Mutating an antibody Fv against a Rhodoplanes SecDF P1 head subdomain protein

Target, the SecDF P1 head subdomain domain-containing protein from Rhodoplanes: MRLVVLLAAGTSAAVAEPIWLEVSQAIYGTDQRSGQAVVNFILTTAGREVFARFTAENVGRRIDIRVDGRTMLRPVVREAVNGGVGQIPVATVDEGRVLARRLGAEGARLEVEAAE

Starting Fv, numbered sequentially along each chain: VH: EVQLQESGPSLVKPSQTLSLTCSVTGDSVSRGSWSWIRKFPGNKLEYMGYILSDGRTSYHPSLKSRISITRDTSKNQYYLQLNSVTTEDTATYYCASPSGEVWGAGTTVTVSS VL: DIVLTQSPATLSVTPGDSVSLSCRASQSVDRSLHWYQQKSHESPRLLIKYASTRLSGIPSRFSGSGSGTDFTLSINSVETEDFGMYFCQQDYEEPLTFGGGTKLEIK

The two are predicted to dock like this:
Amino acid sequence: MRLVVLLAAGTSAAVAEPIWLEVSQAIYGTDQRSGQAVVNFILTTAGREVFARFTAENVGRRIDIRVDGRTMLRPVVREAVNGGVGQIPVATVDEGRVLARRLGAEGARLEVEAAE
Amino acid sequence: EVQLQESGPSLVKPSQTLSLTCSVTGDSVSRGSWSWIRKFPGNKLEYMGYILSDGRTSYHPSLKSRISITRDTSKNQYYLQLNSVTTEDTATYYCASPSGEVWGAGTTVTVSS
Amino acid sequence: DIVLTQSPATLSVTPGDSVSLSCRASQSVDRSLHWYQQKSHESPRLLIKYASTRLSGIPSRFSGSGSGTDFTLSINSVETEDFGMYFCQQDYEEPLTFGGGTKLEIK
Repeated sequence: MRLVVLLAAGTSAAVAEPIWLEVSQAIYGTDQRSGQAVVNFILTTAGREVFARFTAENVGRRIDIRVDGRTMLRPVVREAVNGGVGQIPVATVDEGRVLARRLGAEGARLEVEAAE
Repeated sequence: EVQLQESGPSLVKPSQTLSLTCSVTGDSVSRGSWSWIRKFPGNKLEYMGYILSDGRTSYHPSLKSRISITRDTSKNQYYLQLNSVTTEDTATYYCASPSGEVWGAGTTVTVSS
Repeated sequence: DIVLTQSPATLSVTPGDSVSLSCRASQSVDRSLHWYQQKSHESPRLLIKYASTRLSGIPSRFSGSGSGTDFTLSINSVETEDFGMYFCQQDYEEPLTFGGGTKLEIK
């Protein structure tokens, strides 16, 4: 499949096939060092293997991490992520609880894609 | 097959530091989350904390000032350190794999003078 | 902290009886509620994850149900090997917590 880059004034979209990650566990909590409210996610073995391959292919690039089609983070991949864990910062307790519920639900999607 | 084994002292004096090792075979401490749980006399379980594959930790708030969970990926081990113990820290200590699917056999630690 | 309250504290039954163990959460944990068995002198063994998903190797007489705040572990036709402690555990929100347990004992 060809990647199609759409160019227009202010274009930001690249057409790419998203990668879906199966989540094993999602826990609302606090990042111990910063005190930031977060949702920690742990991928299944399958999700971990997919994410490790994806991040290895995108070292040095910004990626888009989405839940239900909504962008949650746009981090730069500094190295391959082989451990199958990640952390999504949230602004409020309610946002954290909703996100943990959505990532723990059957059929929940954690999606990653290279960003332009 | 994943196996976990706790090791460390069975007797610790009050005010000392309790240090335990969890040795893991069949899986890597570099993936997922790895936990310490303890069971008090009277059958009460406490989830003490866990260490994530990226080295971040999460601790029970009541232990935050005294607990440290660390790992050594080259030995495939992770560790519990609990400072300033009292007799109320007497318990059986367990290590557990991601999502609690595999537990060590447990090691009983008595805090007594 | 999310408090998990298990009832009854002790359940005395004869092998062959069918039983239900209750776990109630102080706030919703959605489906992030797990059930463990611990027999004397053994470590805990995960039976049911996410309220109703039985782990591989767990006998089909064990089943779980519920969501939100009310959860049930059912044992259809208790066998002698089933006696011991049963704990529920939530991992929806830190700190992760266990219930106080139900002791299943022979009448």

All structures and binding effects here were computed, not measured.

Round 1. Carrying light-chain D30->E/E93->D, the binder was predicted to attach far less firmly. D30 had rested against target R101, while E93 lay on target Y28 and formed a salt bridge with R97. The variant could not be placed reliably. Both swaps preserved charge, so side-chain reach may have mattered.

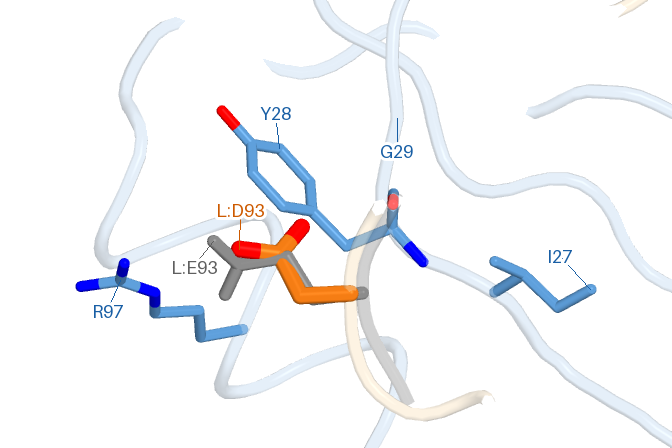
Light-chain E93->D overlaid on the earlier pose near target Y28 and R97, with the old side chain gray, the new one orange and target residues blue. Dashes in these pictures mark polar contacts in a single prediction; the description keeps to bonds found in a majority of the models.

Round 2. Heavy-chain L52->N/D54->L with light-chain Y92->M gave a much weaker predicted hit than the working design. L52 had covered target I42 and V85, D54 touched V85, and Y92 lay along R97, A100 and R101. No dependable pose emerged. Polar asparagine plausibly suited the hydrophobic I42/V85 patch poorly, though any of the mutations could have been responsible.

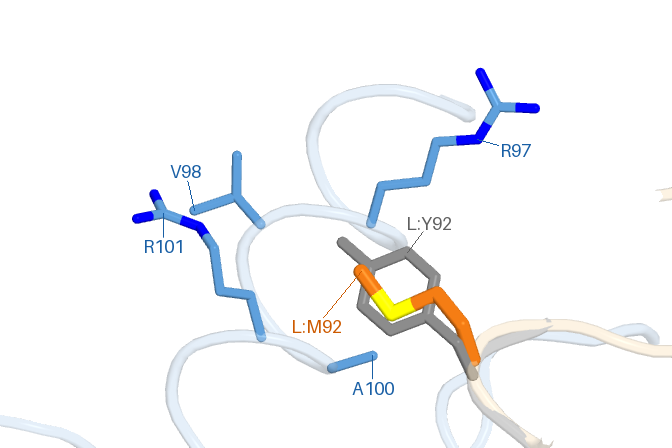
Light-chain Y92->M overlaid on the earlier pose beside target R97, A100 and R101.

Round 3. Relative to the working design, heavy-chain G32->D/S58->Q with light-chain Y50->F seemed to disfavor complex formation in the model. D32 traded a backbone hydrogen bond with target G83 for a salt bridge with R48, and Q58 leaned on target Q32. F50, lacking the hydroxyl, lost the bond to target S24. The new contacts apparently did not compensate.

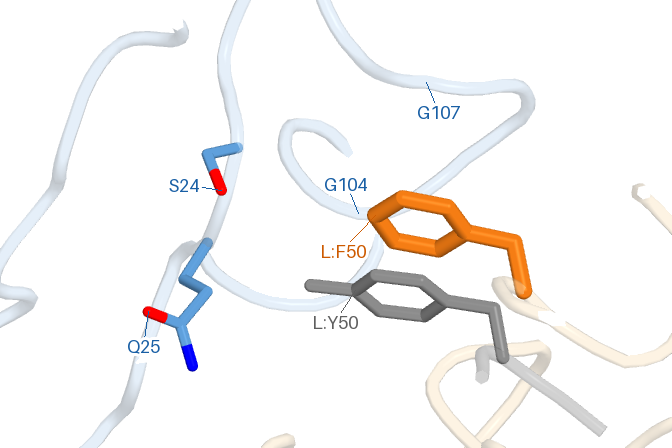
Light-chain Y50->F near target S24 and G104.

Round 4. With light-chain Y50->T/Y92->L, the binder was expected to hold more firmly, and this became the working design. T50 also lost the S24 bond, which was therefore dispensable. L92 gave up target R97 but kept its backbone pairing with Y28 and its packing on A100 and R101, while heavy-chain L52 gained contact with target N40. The contacts did not clearly explain the improvement.

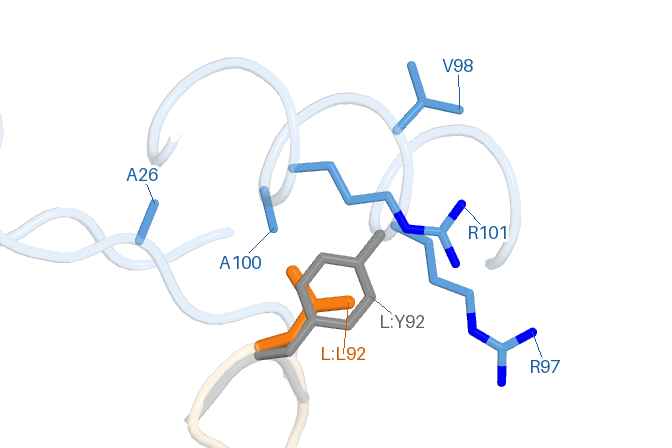
Light-chain Y92->L beside target R97, A100 and R101.

Round 5. The binder with heavy-chain S33->A and light-chain D30->S/E94->P was a far weaker hit by prediction. A33 remained marginal, and S30 added a hydrogen bond to the target R101 backbone. P94 touched target I27 but lost glutamate's bonds to the Y28 and T30 backbones. Proline has no amide hydrogen to donate, making it the likeliest culprit.

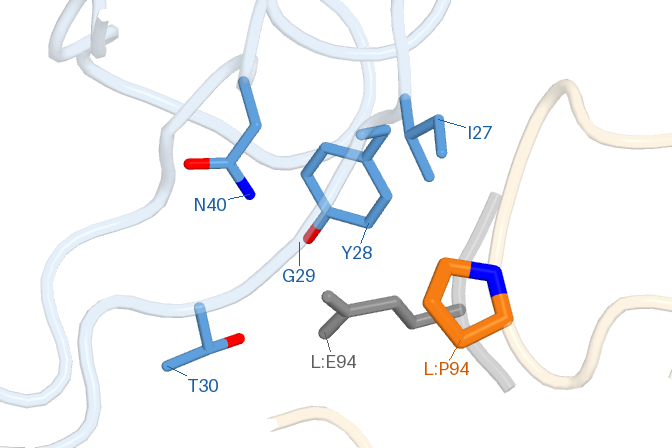
Light-chain E94->P near target I27, Y28 and T30.

Round 6. Heavy-chain D54->N with light-chain D30->S/D91->S appeared to favor the modelled complex, and all were carried forward. N54 drew back from target V85, S91 preserved the hydrogen bond to Q25, and S30 again bonded to the R101 backbone. Light-chain S28 also settled against R101. Shedding carboxylates that formed no salt bridges may have lowered the cost of stripping away water.

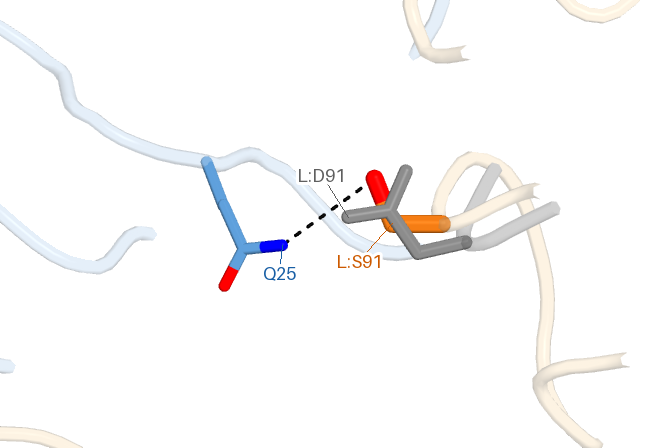
Light-chain D91->S beside target Q25.

Round 7. Carrying heavy-chain S53->P and light-chain T50->I/S91->A, the binder was computed to attach much less firmly. I50 only skimmed the target, much like threonine. P53 lost the hydrogen bond to the target G83 backbone, A91 lost the one to Q25, and heavy-chain L52 slipped off N40 and I42. Both serine hydroxyls may have been useful anchors.

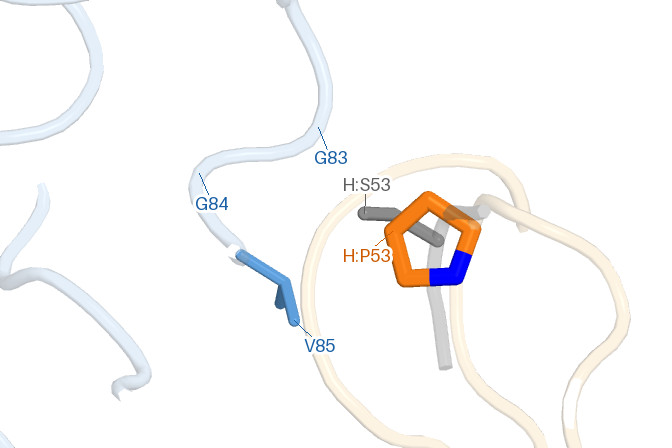
Heavy-chain S53->P against target G83, G84 and V85.

Round 8. Heavy-chain Y50->R with light-chain L92->M made a far weaker predicted hit, with no trustworthy pose. Y50 had grazed target I27 and N40, a possibly awkward place for a charge, and L92 had sat on A100 and R101. Methionine at 92 had now accompanied both this setback and round 2, though never alone.

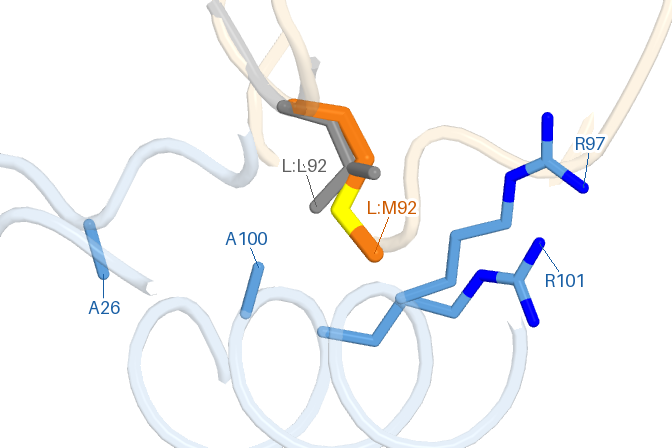
Light-chain L92->M overlaid on the earlier pose near target A100 and R101.

Round 9. Heavy-chain R31->K/S33->G/S58->W seemed to leave predicted complex formation about unchanged, so the working design stayed. K31 packed on target R48 as arginine had, and also reached G83. G33 lost serine's faint contacts, and W58, despite its bulk, only brushed target Q32. These positions looked fairly tolerant.

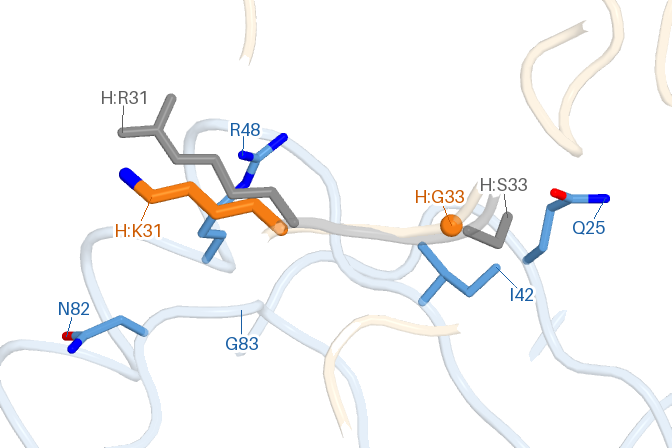
Heavy-chain R31->K/S33->G with target Q25, I42, R48 and G83.

Round 10. With heavy-chain P98->L and light-chain E94->N, the binder was predicted to grip more firmly, and both mutations were kept. P98 had made no lasting contact, whereas L98 packed on target I42 and bonded to Q25 through its backbone, probably helped by regaining an amide hydrogen. N94 let go of target G29 and T30 but retained the Y28 pairing that proline had broken. Heavy-chain D27 and R31 gained salt bridges with target R48 and E49, respectively.

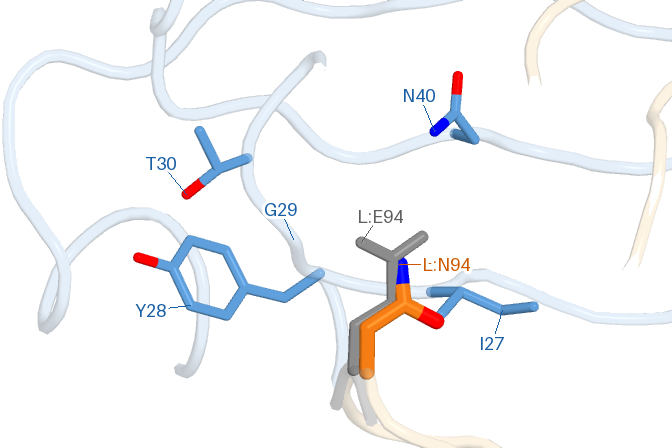
Light-chain E94->N near target Y28, G29 and T30.

Round 11. The binder with heavy-chain Y59->M/L98->Y came out as a weaker predicted hit. M59 gained a backbone bond to target Q32, and Y98 spread over Q25, I27 and I42. However, heavy-chain L52 lost I42, and heavy-chain R31 lost its R48 packing and E49 salt bridge. The larger ring may have displaced its neighbors.

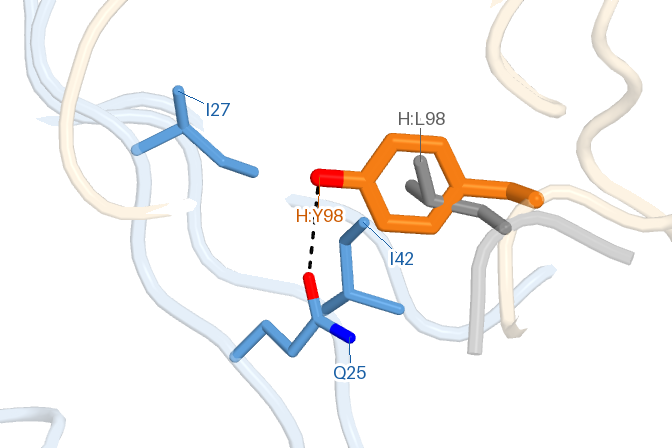
Heavy-chain L98->Y against target Q25, I27 and I42.

Round 12. Against the working design, heavy-chain R56->L with light-chain S30->W seemed to disfavor the computed complex. R56 had formed a salt bridge with target D31 and packed on Q87, which leucine merely grazed. W30 still touched target R101 but lost the bond to its backbone, and light-chain S28 came away too. Both sites probably preferred polar partners.

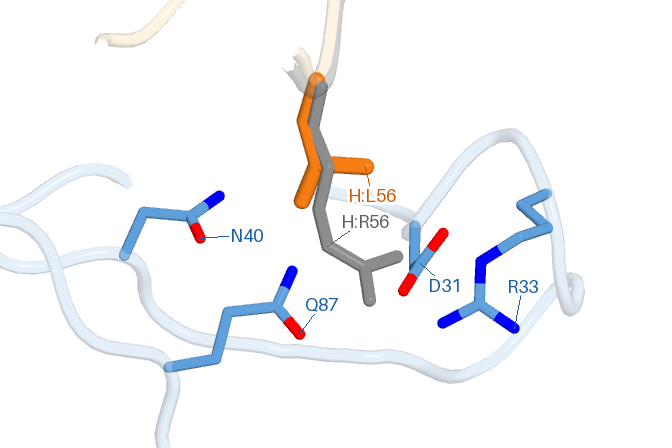
Heavy-chain R56->L near target D31, R33, N40 and Q87.

Round 13. Carrying heavy-chain S53->N/G55->P, the binder was expected to attach far less firmly. N53 packed on target G83 and V85 without serine's hydrogen bond, and heavy-chain L52 lost I42, as in round 7. P55 lost glycine's faint contact with target R33 and may have strained the CDR-H2 turn.

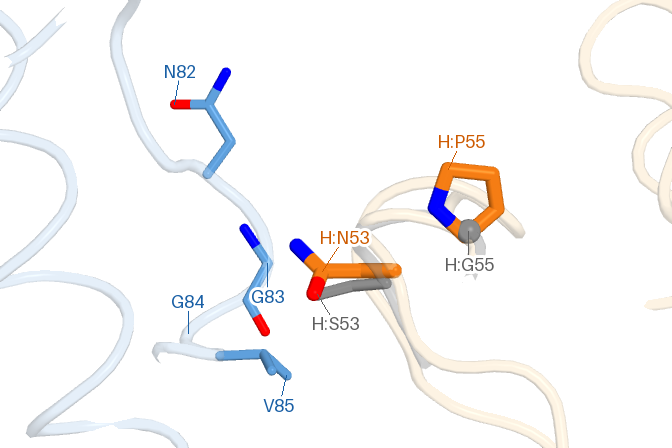
Heavy-chain S53->N/G55->P beside target G83, G84 and V85.

Round 14. Heavy-chain G55->K with light-chain E93->W was a much weaker hit in the prediction. K55 found no steady partner, and W93 lay on target Y28 and R97 without the salt bridge. Together with rounds 1 and 13, this hinted that 93 needed glutamate's charge and length, and 55 glycine's flexibility, although neither was mutated alone.

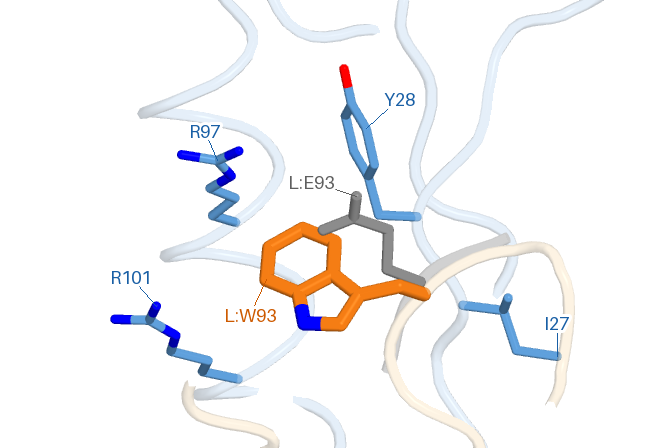
Light-chain E93->W beside target Y28 and R97.

Round 15. Light-chain R31->K/S32->I appeared to leave modelled complex formation roughly unaffected and was not adopted. K31 lost arginine's salt bridge with target E106, while I32 packed on G104, which serine had only brushed. The loss and gain may have cancelled.

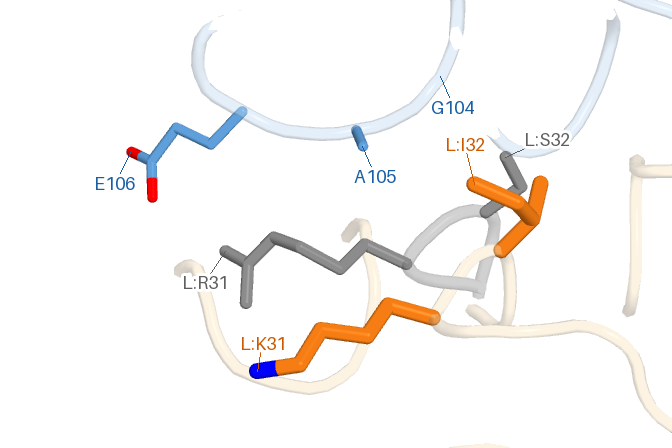
Light-chain R31->K/S32->I near target G104, A105 and E106.

The best design came from round 10 and combined heavy-chain D54->N/P98->L with light-chain D30->S/Y50->T/D91->S/Y92->L/E94->N. It had a confidently modelled interface and was predicted to bind far better than the starting Fv.

Final sequences: VH: EVQLQESGPSLVKPSQTLSLTCSVTGDSVSRGSWSWIRKFPGNKLEYMGYILSNGRTSYHPSLKSRISITRDTSKNQYYLQLNSVTTEDTATYYCASLSGEVWGAGTTVTVSS VL: DIVLTQSPATLSVTPGDSVSLSCRASQSVSRSLHWYQQKSHESPRLLIKTASTRLSGIPSRFSGSGSGTDFTLSINSVETEDFGMYFCQQSLENPLTFGGGTKLEIK

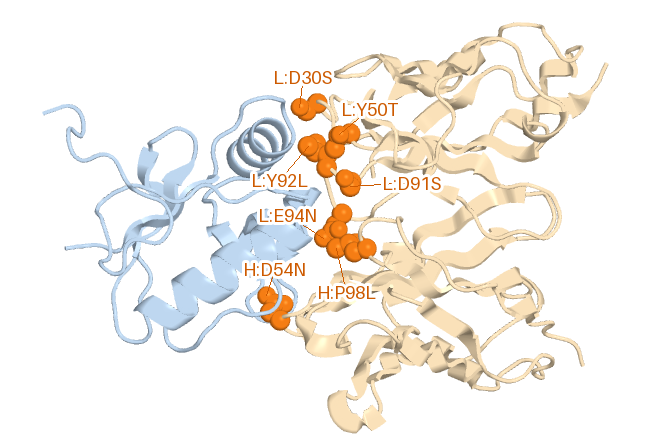
The whole final complex, with the target pale blue, the binder pale orange and side chains that differ from the start as orange spheres.

With the caveat that mutations always came in groups, the predictions favored a binder gripping the target's strands. That meant leucines at heavy-chain 52 and 98 over target V85 and I42, light-chain L96 on I27, and backbone pairing from light-chain 92 and 94 to Y28. Leucine also suited light-chain 92, against the helix bearing A100 and R101.

Around that core, they favored serines at heavy-chain 53 and light-chain 30 and 91, facing target G83, R101 and Q25, respectively. Charges fitted best with a partner, notably light-chain E93 with target R97 and heavy-chain R56 with D31. The predictions argued against proline at heavy-chain 53 or light-chain 94, replacing heavy-chain G55 or light-chain E93, methionine at light-chain 92, and aromatic bulk at heavy-chain 98 or light-chain 30.